The binder covers a patch of the glutathione transferase FosA from Chlorobiaceae where helices, loops and a strand bring nonpolar side chains together beside acidic ones. The binder is an antibody Fv, numbered sequentially along each of its chains, VH and VL. All complexes here are computed, and all binding outcomes are predicted from them rather than measured.

Target: MRRPKLTGINQITLRVNDMRVAEEFYVELLGFHVDRRAGANIVYLRINSDLLVLVKAETPGMAESRDIRVDHFGFRLSTDVEVDDAAAFLEDQGVHMVTRPANRREGRAFFVMDPDGNLVEFYSMKSRGSEAPQEIDTTSAARQAAEVRKSLSSESEQPKPRRSRK

Starting design: VH: QVQLQQSGAEVKKPGESLKISCEASGYDLPNFRIGWVRQMPGKGLEWMGIIYLKDGETRYSPPFQGQVTITADRSITTAYLEWSSLKASDTAMYYCARRPMFPFNPQINPWGQGTLVTVSS VL: DIQMTQSPDSLAVSLGERATINCESSQTLLNSSYGFNLLAWYQQKPGQPPKLLISWAFTRASGVPDRFSGSGSGTSFTLTISSLQAEDVAVYYCQQLYSDPLTFGQGTRLEIK

Backbone model:
């Protein structure tokens, strides 16, 4: 028996509360191309070879769900300058900037919230003086994402730290 | 960066018409809305209404519905606030401000410099 | 219409001290689908347009000093200036963007004691 010959991650499918709103974000602001539509409830978006599928939720998704299994997803940019330019553009367009661009061990990144409350990362690998992409510090990235997500929470008081913001 | 430039101060008499403007510049995409805010002398901020520049869709706050008209000229990315017959009670500072199209956005930014309208007999 | 009520109407605070301004809405501003409170804070100095300070109840706008912070959720919100400076003398407004028509609080005048 043989392992599957995977060639990469082909697509992510998002359940969205309002299709027009989601398209404003992903098509108008981020530049995804509409590949095709399947009625009013499914839109297939593409940027290069990557697919992002939007499916209209039957009931509104709850951003307060505490059992989120996908912490975030990200879009890669070629350079640190492009990361900064994207952040400036998105902030100027009124996107919810959860963090602004900052350097991390493996590159430069910032996080936004999409219209449905998904945490979305924009990043580049390695800044000036860096070599090819190295091991990503998933502990640091996971900690940073967890702190951002805590700052979004409005849960009642607990002994644990409340939210913090960067 | 988006900037909003408003037309100059106006001194008018009751019964006269007036149209003031708010021109947007410095944008990559004109996919935003322009709101109008009234501030009467010594008073707080009052939201009047808003227009989406791309299609002209408007929404008015109830006290201003039928009292003013908000319009836009897409070709020059300019919003207008118009009175057909001014009253002395229309004496106020009028601001325009951008609301981005990103849904659930509580960022009303930037603001125009303001247009002072004085209506006196 | 959502009514926004600020307290106090005016406040005098010594330089370097903490200033606290409260804002209460007549209904929740938490959008459960998005997961955020649709509330903004503005600063207005005499003769100037309002300046955005805080969005989504917590998020400082670009260029706003760290001494400004927002807190609260649902119907009750607070703007805090951790160490008051002379340039912070202004009128402060909260605004709900939860539903049309958008509405402002009546404003809180902050002065140096």
């Amino acid at each position: 028996m043989r392992r599957p010959k995977l060639t990469g991650i082909n697509q992510i499918t998002l359940r969205v509360n309002d299709m027009r709103v989601a398209e404003e974000f992903y098509v108008e602001l981020l530049g995804f191309h509409v590949d095709r539509r399947a009625g009013a409830n499914i839109v297939y978006l593409r940027i290069n070879s990557d697919l992002l599928v939007l499916v209209k939720a039957e009931t509104p998704g709850m951003a307060e769900s505490r059992d989120i299994r996908v912490d975030h997803f990200g879009f890669r940019l070629s350079t640190d300058v492009e990361v900064d330019d994207a952040a400036a553009f998105l902030e100027d367009q009124g996107v919810h900037m959860v963090t602004r661009p900052a350097n991390r061990r493996e590159g430069r990144a910032f996080f936004v919230m999409d219209p449905d409350g998904n945490l979305v990362e924009f990043y580049s690998m390695k800044s000036r003086g860096s070599e090819a992409p190295q091991e990503i510090d998933t502990t640091s990235a996971a900690r940073q994402a967890a702190e951002v997500r805590k700052s979004l929470s409005s849960e009642s008081e607990q002994p644990k730290p409340r939210r913090s913001r960067k | 960066q988006v900037q909003l430039q408003q037309s100059g101060a106006e001194v008018k008499k009751p019964g006269e018409s007036l149209k003031i403007s708010c021109e947007a510049s410095g944008y990559d995409l004109p996919n935003f809305r322009i709101g109008w805010v009234r501030q009467m002398p010594g008073k707080g901020l009052e939201w009047m209404g808003i227009i989406y520049l791309k299609d002209g869709e408007t929404r008015y706050s109830p006290p201003f519905q039928g009292q003013v008209t908000i319009t836009a000229d897409r070709s020059i990315t300019t919003a207008y606030l118009e009175w057909s017959s001014l009253k002395a009670s229309d004496t106020a500072m009028y601001y325009c401000a951008r609301r981005p199209m990103f849904p659930f956005n509580p960022q009303i930014n930037p603001w125009g410099q303001g247009t002072l309208v004085t209506v006196s007999s | 219409d959502i009514q926004m009520t600020q307290s106090p109407d005016s406040l005098a605070v010594s330089l370097g001290e903490r200033a606290t301004i409260n804002c209460e809405s007549s209904q929740t501003l938490l959008n459960s689908s998005y997961g955020f409170n649709l509330l903004a804070w503005y600063q207005q100095k005499p003769g100037q347009p309002p300046k955005l300070l805080i969005s989504w109840a917590f998020t400082r706008a670009s260029g706003v000093p760290d001494r400004f912070s927002g807190s609260g959720s649902g119907t009750s919100f607070t703007l805090t200036i951790s160490s008051l400076q002379a340039e912070d003398v202004a009128v402060y407004y909260c605004q709900q963007l939860y539903s049309d028509p958008l509405t402002f609080g009546q404003g809180t005048r902050l002065e140096i004691k």

At the outset, CDR-H3 of VH lies across target Val21, Phe25, Asp92 to Val95, and Pro115, while aromatic residues of VL gather around target His96 and Met113. Each variant is made from the baseline, the best design so far, and compared with it.

## Variant 1: VH 102 and VL 34

VH Phe102→Thr replaces a ring lying against target Phe25, Gly94, Val95 and Pro115. VL Tyr34→Thr replaces one that hydrogen-bonds to target His96 and touches Met113 and Pro115. From what the model says, the pair likely diminishes binding greatly. No reliable complex emerges. Lost aromatic surface is a plausible cause, though the two edits cannot be separated here.

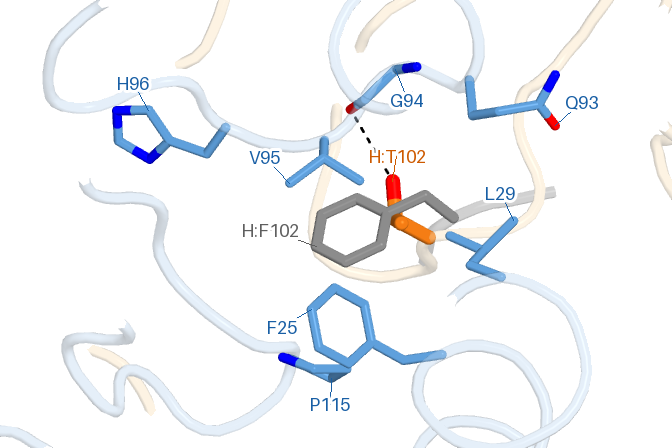
VH Phe102→Thr, old side chain gray and new orange, with target residues including Phe25, Val95 and Pro115 in blue. In every panel, a dashed line is a polar contact in that particular model; the discussion ignores those that don't recur across predictions.

## Variant 2: VL 58

VL Phe58→Ser shrinks a CDR-L2 residue that only grazes target Ser151. The predicted consequence for complex formation is a large loss. The binder can no longer be placed with confidence, which so faint a contact does not explain.

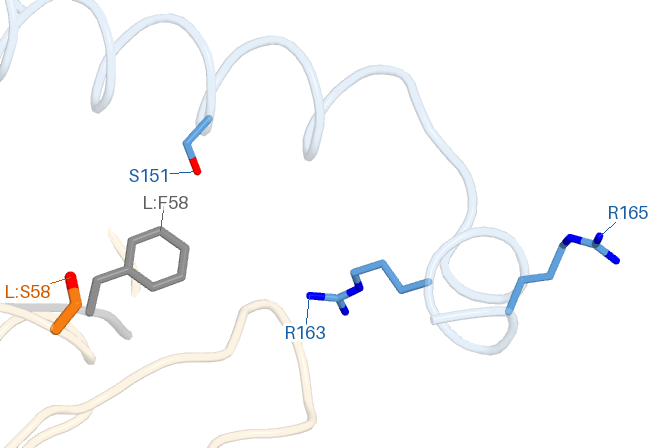
VL Phe58→Ser with target Ser151, Arg163 and Arg165.

## Variant 3: VH 103 and VL 31

VH Pro103→Arg changes a residue resting on target Val21 and Pro115, while VL Asn31→Tyr changes one with no lasting target contact. In this model, the pair appears to improve binding, and both edits enter the baseline.

Arg103 forms a salt bridge with target Glu24, whereas Tyr31 finds no steady partner. The binder shifts, so that VH Met101 gains a backbone hydrogen bond to target Gln93 and VH Leu29 leaves target Phe89. Charge pairing is the likeliest benefit, but neither edit is tested alone.

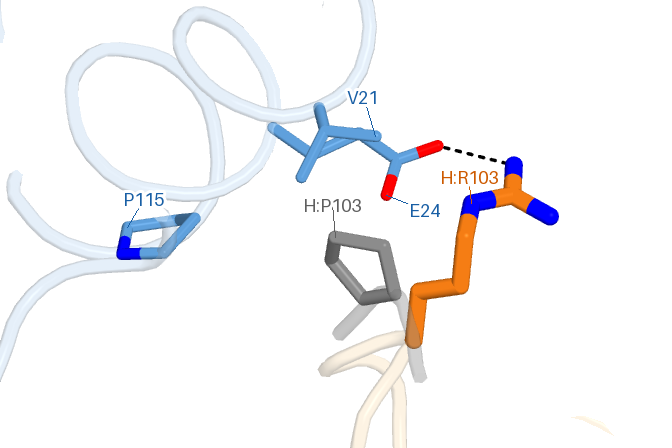
VH Pro103→Arg with target Val21, Glu24 and Pro115.

## Variant 4: VH 102

VH Phe102→Tyr adds a hydroxyl to the ring seated among target Phe25, Leu29, Gly94, Val95 and Pro115, at a position whose backbone hydrogen-bonds to that of target Gln93. The model suggests much weaker binding. It yields no dependable arrangement, perhaps because these nonpolar surroundings accommodate a hydroxyl poorly.

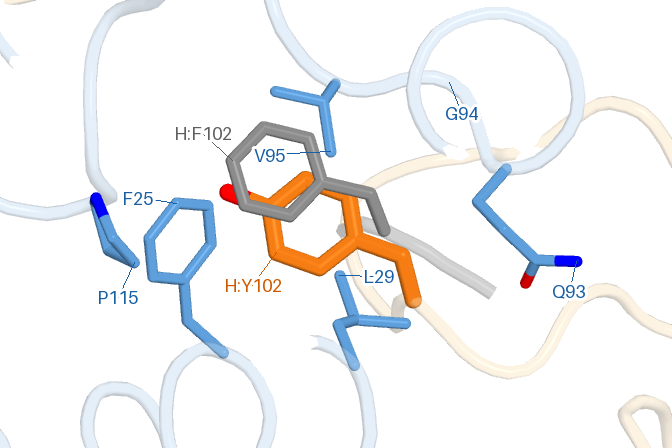
VH Phe102→Tyr with target Phe25, Leu29, Val95 and Pro115.

## Variant 5: VH 101 and VL 28

VH Met101→Gln alters a residue that touches target Glu28 and Leu29 and bonds through its backbone to Gln93. VL Thr28→His alters one without a steady partner. For complex formation, the computed result is a large loss, with no trustworthy placement of the binder. A polar amide may be a poor substitute for methionine against leucine, although the histidine could also contribute.

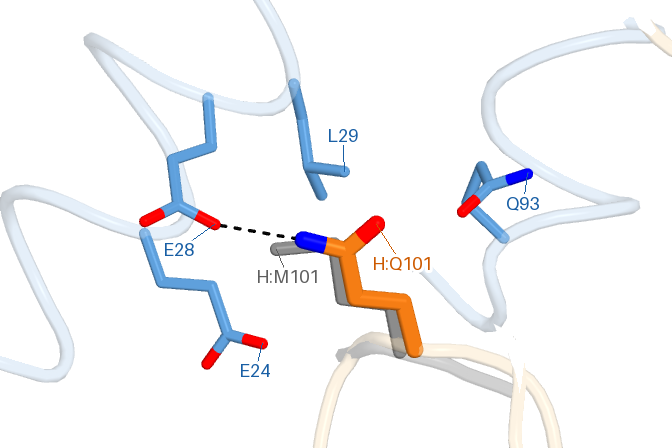
VH Met101→Gln with target Glu24, Glu28, Leu29 and Gln93.

## Variant 6: VL 32

VL Ser32→Pro replaces a CDR-L1 residue that shares a backbone hydrogen bond with target Ala63. In this model, the edit appears to leave the binder better at binding, and it is carried forward.

Proline gives up that bond and only brushes target Gly61 and Ala63. VL Ser33 now meets target Asp116, while VH Arg59 comes near the like-charged target Arg20. The contacts offer no clear explanation, but proline may restrain the loop in a useful shape.

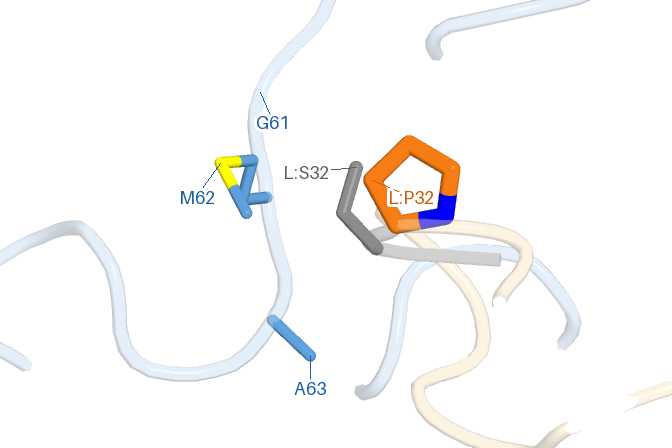
VL Ser32→Pro with target Gly61, Met62 and Ala63.

## Variant 7: VL 35

VL Gly35→Pro constrains a CDR-L1 position with no persistent target contact. From what the model says, the edit likely has little effect on binding, and the baseline keeps glycine. Proline reaches target Met113 and Leu152, but this packing may be too modest to matter, or offset by backbone strain.

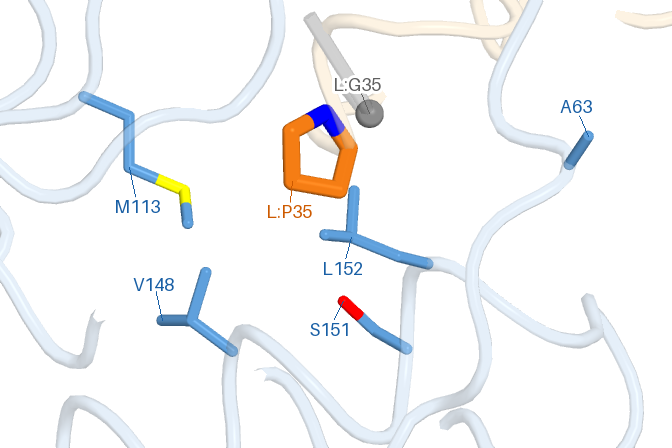
VL Gly35→Pro with target Met113, Ser151 and Leu152.

## Variant 8: VL 33

VL Ser33→Asn lengthens a residue that touches target Asp116 and hydrogen-bonds to the backbones of Pro115 and Gly117. The predicted consequence for complex formation is a loss.

Asparagine stays against Asp116 but makes neither bond. As the binder moves, VH Arg98, Pro100 and Phe102 lose interactions with target Asp92 or Gln93, VH Asn105 engages Gln93, and VH Arg33 approaches target Arg20. The longer side chain probably cannot reproduce serine's bonding geometry.

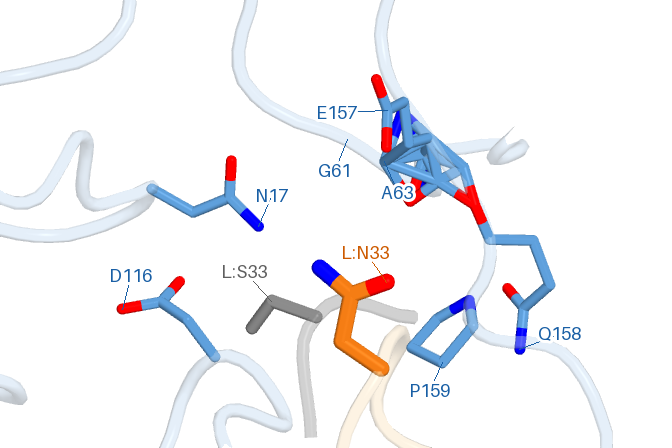
VL Ser33→Asn with target Asn17, Gly61, Ala63 and Asp116.

## Variant 9: VH 102 and 104

VH Phe102→Asp puts a carboxylate in place of the ring that meets target Phe25, Leu29 and their neighbors. VH Phe104→Ile replaces a ring on target Val21 and Pro115. In this model, the pair appears to leave the binder far worse at binding.

Ile104 keeps both partners, but Asp102 loses the ring's packing and sits near the like charge of target Glu24. The backbone bond from VH Met101 to target Gln93 also disappears. These changes point toward the aspartate without isolating it.

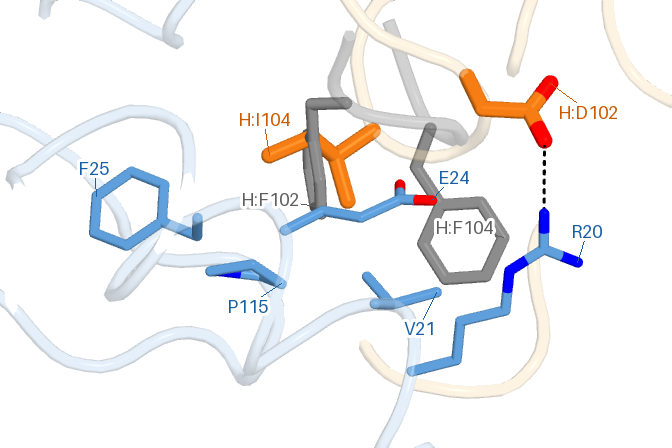
VH Phe102→Asp and Phe104→Ile, the old binder laid onto the new pose, with target Val21, Glu24, Phe25 and Pro115.

## Variant 10: VL 97

VL Leu97→Gly removes a CDR-L3 side chain that has no sustained contact with the target. The model indicates that the edit likely enhances binding, and it joins the baseline.

Glycine makes no steady contact either, but the binder resettles. VH Met101 lies against target Gln93, VH Asn105 hydrogen-bonds to the backbone of target Gly94, and VL Trp56 leaves target Val95. The effect seems indirect, possibly through extra room for CDR-H3.

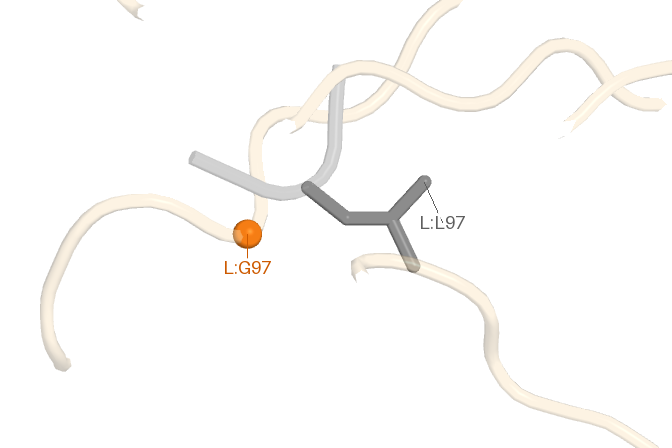
VL Leu97→Gly, with no target residue near enough to draw.

## Variant 11: VL 33

VL Ser33→Asn is now made in the updated baseline, where serine bonds to the backbone of target Pro115 and touches Asp116. The modeled effect on complex formation is a loss. The binder shifts, and asparagine instead touches target Gly61 and bonds to its backbone. Both asparagine variants forfeit the Pro115 bond, suggesting that a bond elsewhere does not replace it.

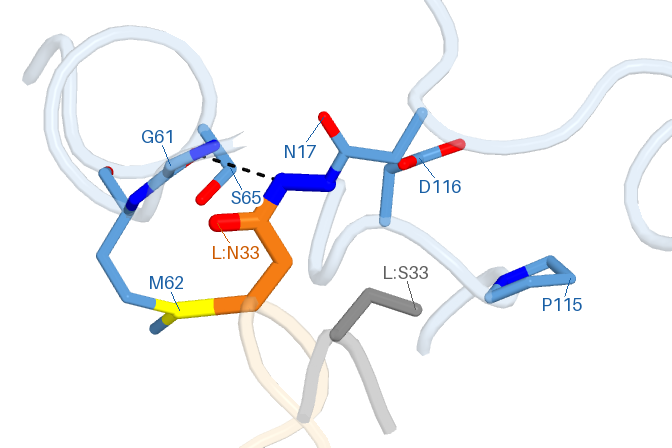
VL Ser33→Asn with target Gly61, Met62, Pro115 and Asp116.

## Variant 12: VL 34

VL Tyr34→Thr, made alone, removes a ring that now spans target Met113, Asp114 and Pro115. In this model, binding appears much poorer. The binder moves, and threonine reaches only Pro115, probably being too short to cover this stretch. The edit is thus damaging in this baseline even with VH Phe102 intact.

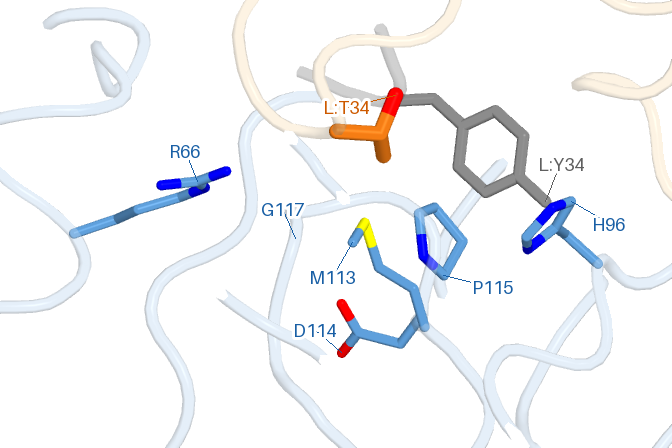
VL Tyr34→Thr with target His96, Met113, Asp114 and Pro115.

## Variant 13: VH 102

VH Phe102→Tyr is made with the ring now against target Phe25, Leu29, Gly94 and Val95, and the backbone bonded to Gln93. From what the model says, the edit likely diminishes binding sharply.

Tyrosine retains all these contacts, so they do not explain the result. The binder shifts, however, and VL Tyr34 loses target Met113. Making room for the hydroxyl may disturb the wider fit, or burying it may cost hydration.

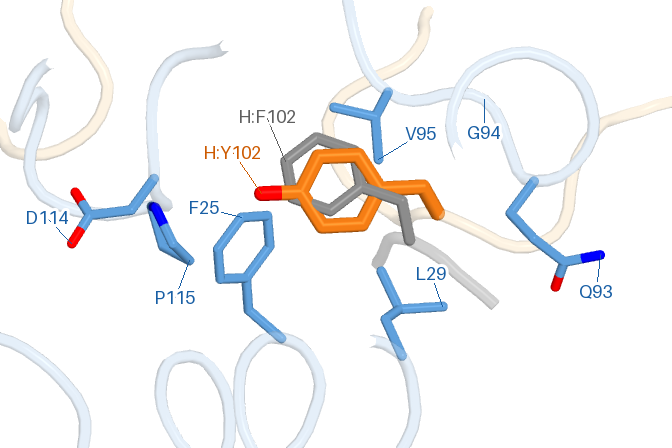
VH Phe102→Tyr with target Phe25, Leu29, Gln93 and Val95.

## Variant 14: VL 61

VL Ala61→Lys adds a positive charge at a CDR-L2 position lacking any regular target contact. The prediction for complex formation is essentially no difference, and alanine stays. Lysine also finds no steady partner and presumably remains in solvent.

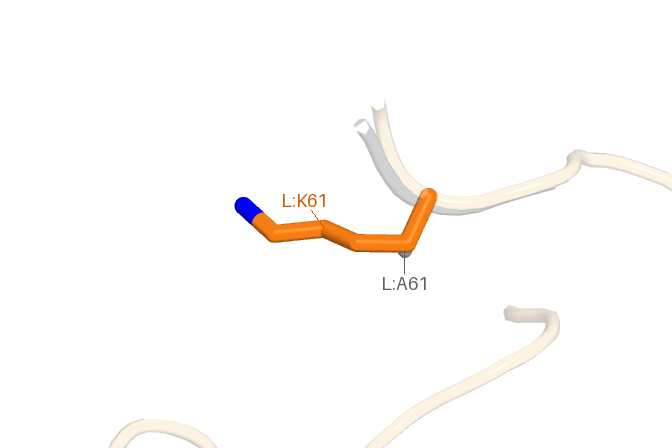
VL Ala61→Lys, the old binder laid onto the new pose, with no target residue near enough to draw.

## Variant 15: VL 35

VL Gly35→Ile introduces a branched side chain where glycine has no stable target contact. In this model, the edit appears to leave the binder far worse at binding, and no convincing complex forms. Since proline was tolerated in an earlier baseline, glycine itself seems dispensable. Isoleucine's bulk or backbone preferences may not suit the loop.

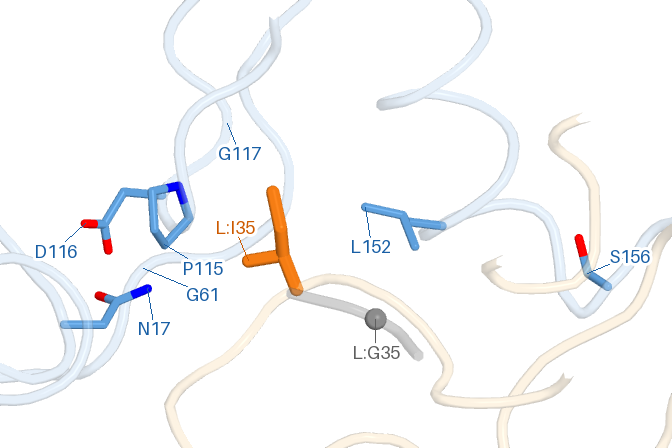
VL Gly35→Ile with target Pro115, Asp116, Gly117 and Leu152.

## The resulting design

The best design is variant 10, which carries VH Pro103→Arg and VL Asn31→Tyr, Ser32→Pro and Leu97→Gly. It is predicted to bind far better than the starting design, with moderate confidence in the modeled interface.

Final design: VH: QVQLQQSGAEVKKPGESLKISCEASGYDLPNFRIGWVRQMPGKGLEWMGIIYLKDGETRYSPPFQGQVTITADRSITTAYLEWSSLKASDTAMYYCARRPMFRFNPQINPWGQGTLVTVSS VL: DIQMTQSPDSLAVSLGERATINCESSQTLLYPSYGFNLLAWYQQKPGQPPKLLISWAFTRASGVPDRFSGSGSGTSFTLTISSLQAEDVAVYYCQQGYSDPLTFGQGTRLEIK

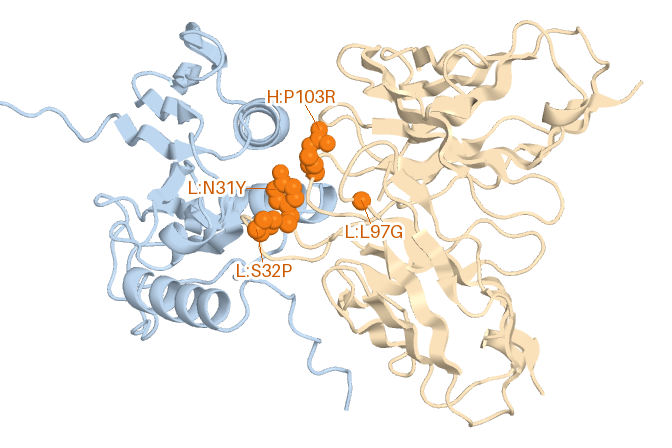
The whole final complex, target pale blue and binder pale orange, with side chains that differ from the start as orange spheres.

The predictions favor a nonpolar center in CDR-H3. VH 102 does best as phenylalanine against target Phe25, Leu29 and Val95, where even an added hydroxyl is costly. VH Met101 and Phe104 extend this packing, though each was edited only as part of a pair. At the acidic rim, the favored design pairs VH Arg103, Lys54 and Arg98 with target Glu24, Glu28 and Asp92, respectively. None of these salt bridges is tested alone, and nearby target Arg20 argues against adding positive charge indiscriminately.

In VL, the predictions favor proline at 32, a small hydrogen-bonding serine at 33 beside target Pro115, and a broad aromatic ring at 34 across target Met113 to Pro115. They also favor phenylalanine at 58 and glycine at 97, despite little or no direct contact. They weigh against polar replacements at VH 102, asparagine at VL 33, isoleucine at VL 35, and trading the rings at VL 34 or 58 for small polar side chains.